Our target is phototropin, with this sequence: MASMTGGQQMGRGSKDALSTFKHTFVVADATKDMAIMYASAGFYEMTQYGPEDVIGKNCKFLQGPGTDTEEVARIRRAIKNGESHCGRLLNYKKDGTPFWNLLTLAPIKNEQGAVVKFIGMQVEVTQFTEGELEKAMRPNGLSTSLEHHHHHH

We start from this minibinder: MTLEERIEALLEEGERLSEAIEDRDEEIAENPEALAQGDPDLREKLDNLEDAIIKHSERAIEIIAEILMDE

Every structure and change in binding here is a computational prediction, not an observation.

Trial 1 makes two replacements in the binder, L35M in helix 2 and L68A in helix 3. L35 touches target F128, while L68 rests against target M10, V27 and I119. Predicted affinity decreases. The binder shifts, with M35 still on F128 but A68 offering only a backbone hydrogen bond to target K117. Lost hydrophobic contact is a plausible cost, though neither replacement is tested alone.

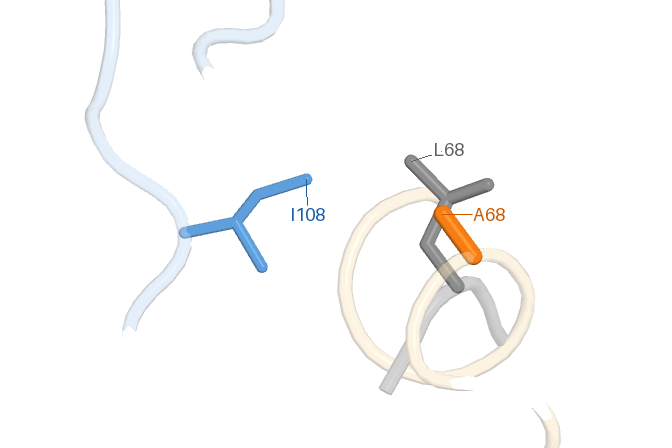
L68A near target I108, with the old binder superimposed on the new pose, the old side chain gray, the new one orange and the target blue. Only one of the repeated predictions is pictured each time, with dashes for its possible hydrogen bonds; the text follows the consensus of the predictions, so the two can differ.

Trial 2 pairs A36G in helix 2 with I61A in helix 3. A36 has no lasting partner, whereas I61 sits among target T104, A106, I119 and M121. The predicted loss is large. G36 stays off the target, A61 only grazes it, and the binder moves, losing other contacts. Alanine is probably too small for this patch, although glycine may also loosen helix 2.

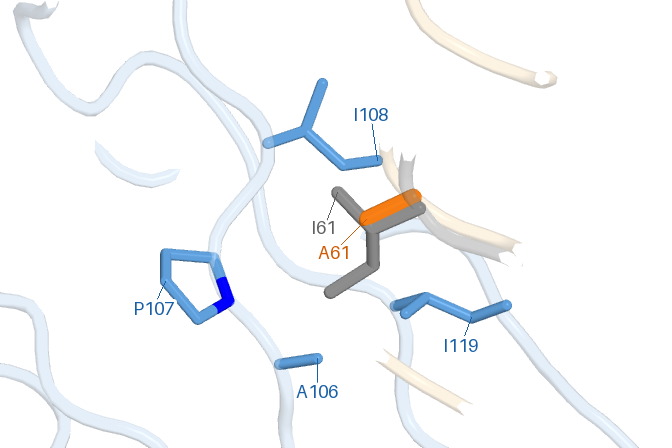
I61A with target A106, P107, I108 and I119, the old binder overlaid on the new pose.

In trial 3, I64A shortens a helix 3 residue that touches target L18, F21, F25 and I119. Computed binding goes down. A64 reaches only F21, which suggests that this hydrophobic cluster needs a larger side chain to fill it.

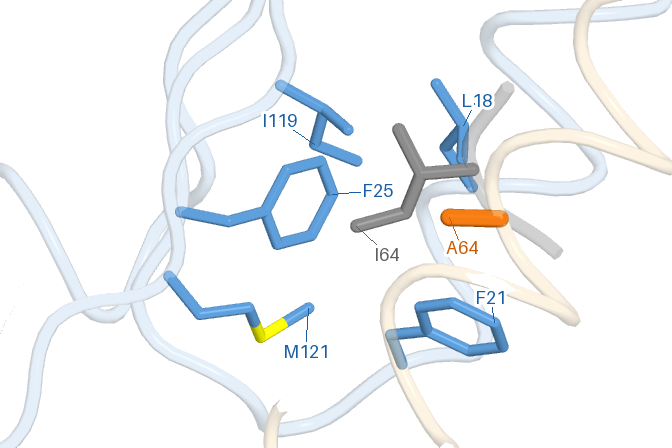
I64A among target L18, F21, F25 and I119.

Trial 4 is I61Y, at the isoleucine lying against target T104, A106, I119 and M121. It is predicted to be strongly deleterious. The binder can no longer be placed reliably, so we cannot read new contacts. Presumably the tyrosine ring is too bulky to fit between the helix and the target's strands.

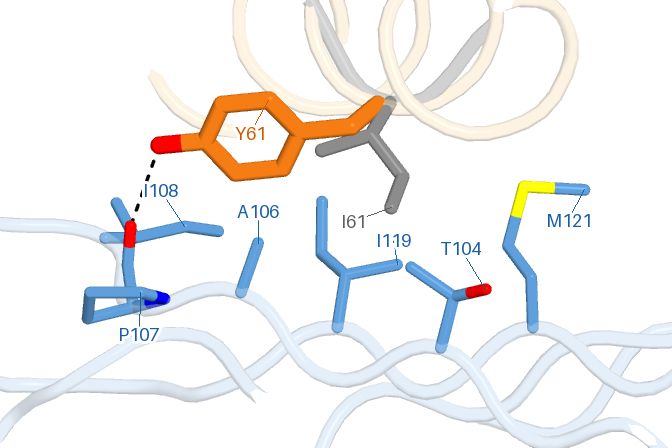
I61Y beside target T104, A106, I119 and M121.

Trial 5 stays on helix 3 with E50Q and A65F. E50 forms a salt bridge with target R88, and A65 just brushes target I108 and I119. The predicted effect is negative. Q50 hydrogen-bonds to R88 and F65 meets I108, but the binder shifts and its L35 leaves target F128. Either the missing charge or the added bulk could be responsible.

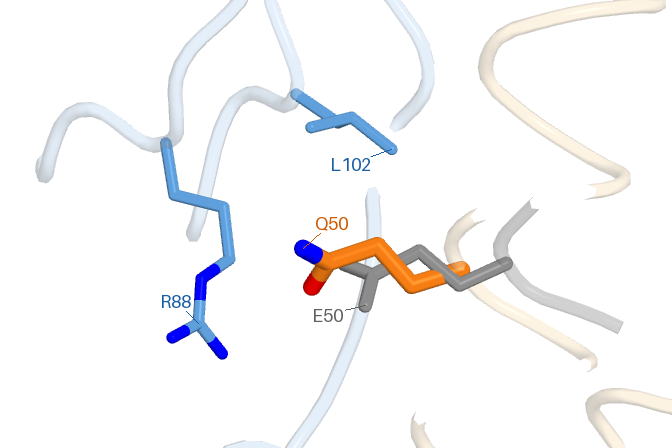
E50Q with target R88 and L102.

Trial 6 combines I28H in helix 1 with I64T. I28 has no stable contact here, while I64 fills the cluster of target L18, F21, F25 and I119. Predicted affinity decreases sharply, and no dependable bound arrangement emerges. A small polar threonine probably suits that oily cluster poorly, but the histidine may contribute too.

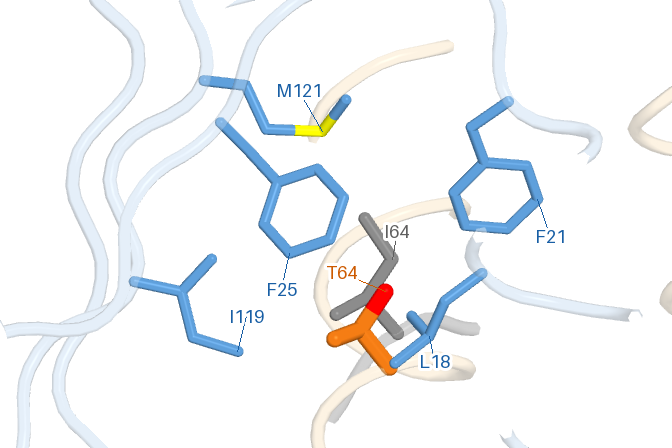
I64T among target L18, F21, F25 and I119.

For trial 7, take S57N and L68M, both in helix 3. S57 lies against target T104 and M121, and L68 against target M10, V27 and I119. We get a predicted loss. In a shifted pose, N57 keeps only M121, and M68 meets target V27, I108 and K117. One reading is that asparagine crowds a close approach, though the methionine could also move the helix.

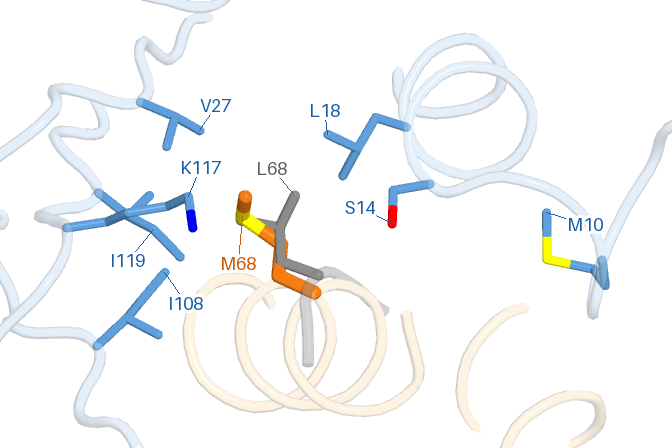
L68M with target M10, V27, I108, K117 and I119.

Trial 8 brings I28S and I67Y. I28 lacks a steady partner, while I67, late in helix 3, touches target L18 and F21. Computed binding goes down. Y67 lies against target K15 instead, and the displaced binder loses contacts at its L35, A60 and L68. The ring may not fit where isoleucine does, although the serine's share is unknown.

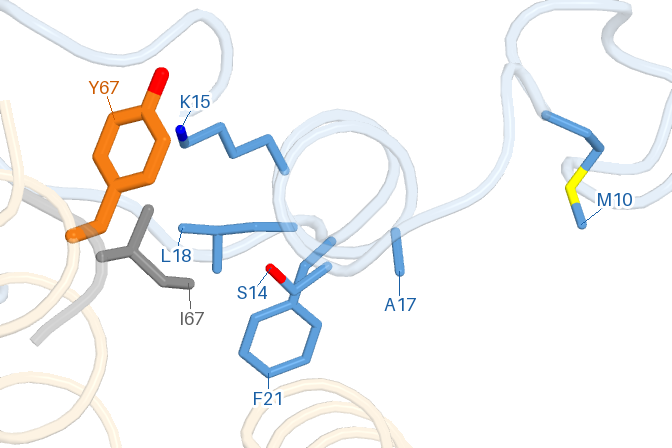
I67Y near target K15, L18 and F21.

Trial 9 tries L10H in helix 1 and R43T in helix 3. L10 contacts target F21 and H23, and R43 skims target F128. The pair is predicted to be deleterious. H10 keeps F21 and hydrogen-bonds to H23, while T43 makes no lasting contact. These contacts do not readily explain the result.

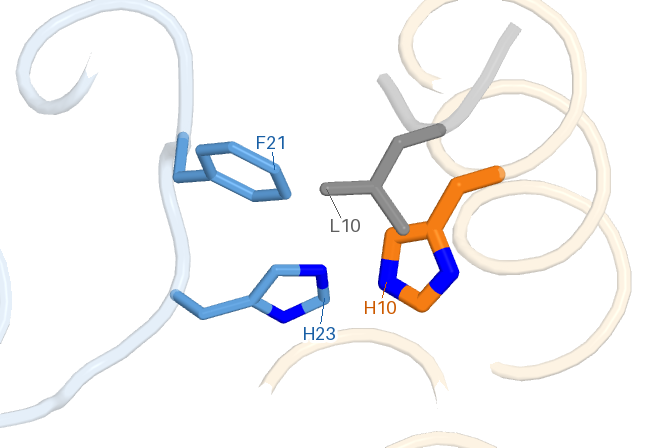
L10H beside target F21 and H23.

Trial 10 is I54F, where helix 3 touches target C86 and L102. Predicted affinity increases, and this design becomes the incumbent, our running best. F54 keeps both partners and adds target G87, so the ring may cover a little more surface in this particular design.

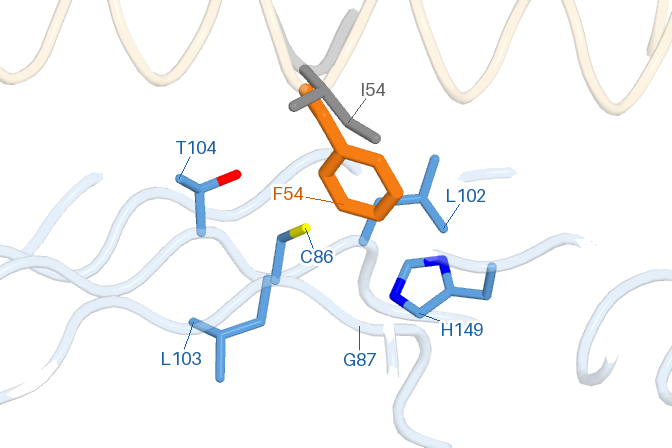
I54F with target C86, G87 and L102.

Trial 11 makes I7L in helix 1 and I67L. In the incumbent, I7 touches target F21, and I67 touches target S14, A17, L18 and F21. The predicted effect is negative. The pose changes, both leucines contact only S14, and binder I63 also loses F21. Since leucine and isoleucine are isomers, side-chain shape seems to matter around that ring.

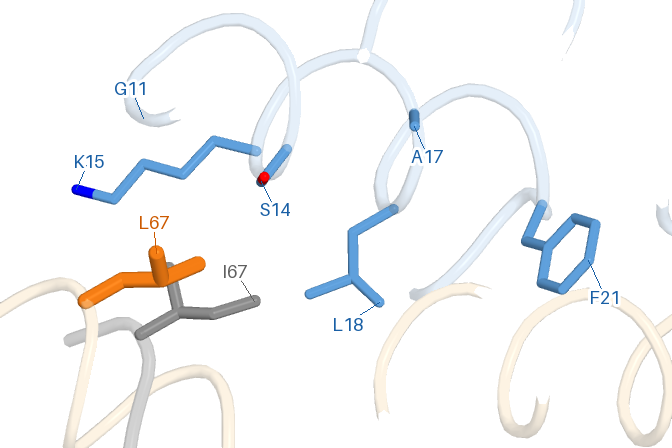
I67L near target S14, A17, L18 and F21.

Trial 12 joins D25S in helix 1 to I63L in helix 3. D25 hydrogen-bonds to target T126, and I63 leans on target F21. There is a predicted gain, so both enter the incumbent alongside F54. L63 keeps F21, and S25 only grazes target Q127 and F128, but binder I21, R24 and L49 now meet F128. Perhaps serine lets that loop settle closer, though we cannot credit either replacement alone.

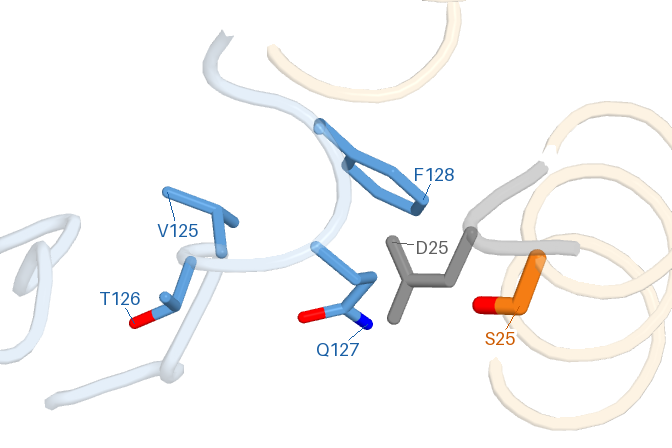
D25S beside target T126, Q127 and F128.

In trial 13, S57Y replaces the serine facing target T104 and M121. Computed binding goes down steeply. Y57 reaches target H23, M121 and V123, but the binder shifts, and its R24, I28 and L35 all lose target F128. The likely reason is too little room for a ring.

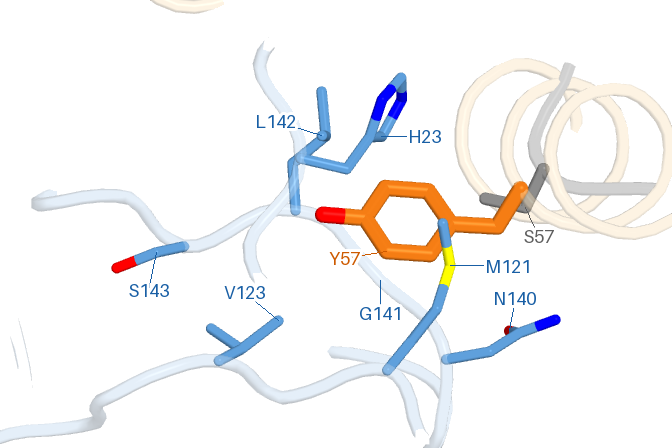
S57Y with target H23, M121 and V123, the old binder overlaid on the new pose.

Trial 14, F54S, removes the ring touching target C86, G87 and L102. It is predicted to be neutral, and the incumbent keeps F54. S54 scarcely reaches the target, so the ring's contacts appear dispensable in this design, despite the predicted gain in trial 10.

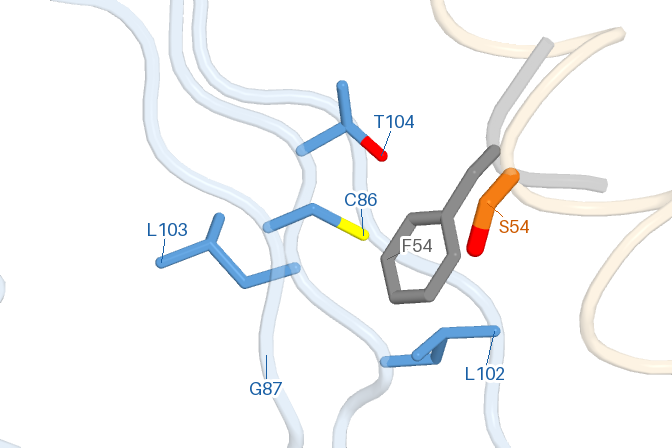
F54S near target C86, G87, L102 and T104.

Trial 15 is E71G, at the binder's C-terminal residue, which rests on target S14. Predicted affinity is about unchanged, and the incumbent stands. G71 only brushes S14, while binder L68 picks up target I119. The terminal side chain probably contributes little.

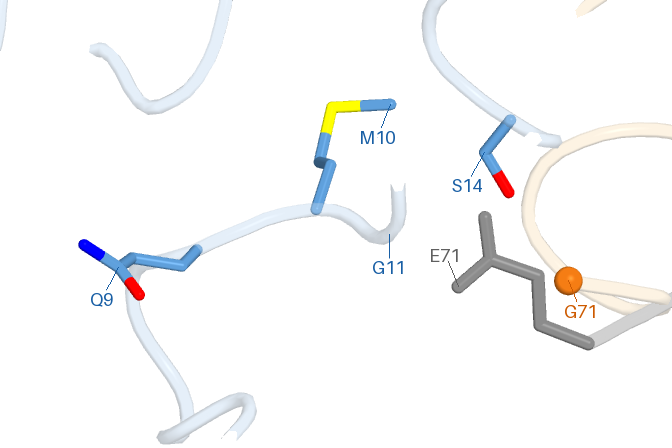
E71G with target G11 and S14.

Trial 16 puts I53M and A65T into helix 3. I53 sits on target L102 and V123, and A65 on target I108. The predicted effect is strongly negative. Yet all those contacts remain, and M53 even adds target F128, so the contacts leave this unexplained. Methionine's flexibility or threonine's weaker helix preference might play a part.

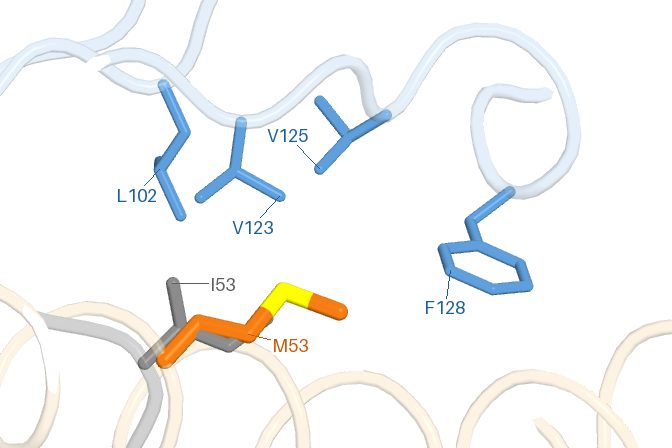
I53M among target L102, V123 and F128.

Trial 17, D70E, lengthens a residue at the end of helix 3 that hardly reaches target M4. Computed binding holds level, and we keep the incumbent. E70 has no steady partner, as we might expect of a position outside the main interface.

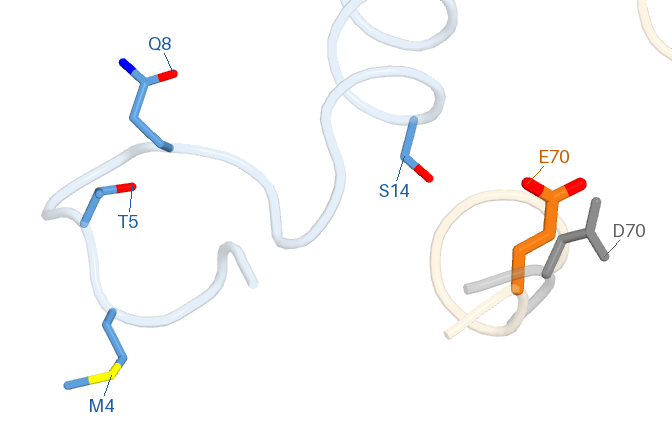
D70E near target M4, T5 and Q8.

Trial 18 combines I53P and E71S. I53 contacts target L102 and V123, and E71 contacts target S14. The result is a large predicted loss. P53 retains both partners and S71 grazes S14, but binder I21, R24 and L46 lose target F128. Proline probably distorts helix 3, given that trimming E71 alone is predicted to be neutral.

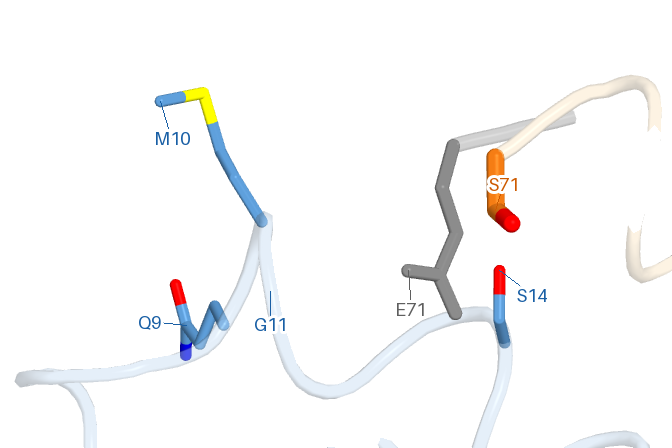
E71S with target G11 and S14.

Trial 19 pairs L11N in helix 1 with F54I, which restores the starting residue. L11 lightly brushes target T20 and H23, while F54 covers target C86, G87 and L102. The pair is predicted to be beneficial and gives us a new incumbent. N11 hydrogen-bonds to the backbone of target T20 and K22 and lies against target F21 and K22, while I54 keeps only C86. The amide may anchor that stretch of backbone, though its effect is not isolated and contacts change elsewhere too.

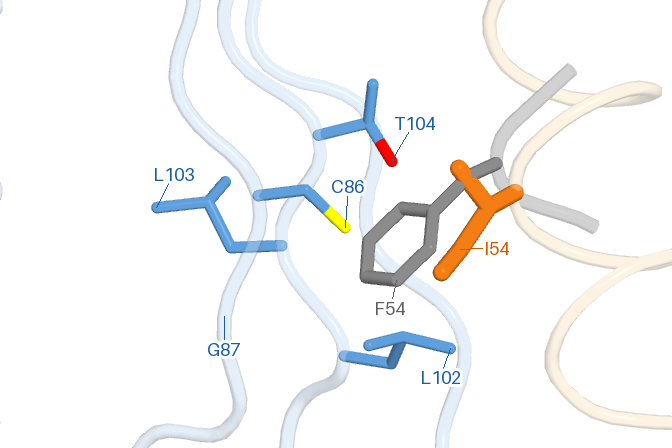
F54I beside target C86, G87 and L102.

That incumbent is the best design overall: MTLEERIEALNEEGERLSEAIEDRSEEIAENPEALAQGDPDLREKLDNLEDAIIKHSERAIELIAEILMDE

It carries L11N, D25S and I63L, with a confidently modelled interface and a large predicted gain over the start.

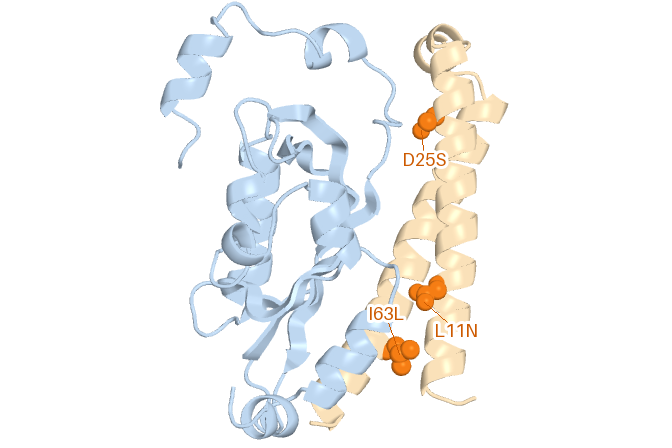
The whole final complex, with the target pale blue, the binder pale orange and the side chains that differ from the start as orange spheres.

So what does this target want from a binder? The predictions favor a helix 3 with closely fitting aliphatic side chains: I53 and I61 on the target's strands, I64 and I67 around target L18 and F21, and L68 by target V27. They favor keeping binder position 57 small and, less certainly, keeping E50 opposite target R88. Around this core, the paired replacements support an amide at binder position 11 for the target's backbone, and serine at 25 with leucine at 63, while binder I28, L46 and L49 cover target F128.

Binder positions 54, 70 and 71 appear tolerant. What the predictions tell us to avoid is tyrosine at 57 or 61, alanine at 64 and, on the evidence of paired replacements, proline within helix 3 or any shrinking or reshaping of its hydrophobic anchors.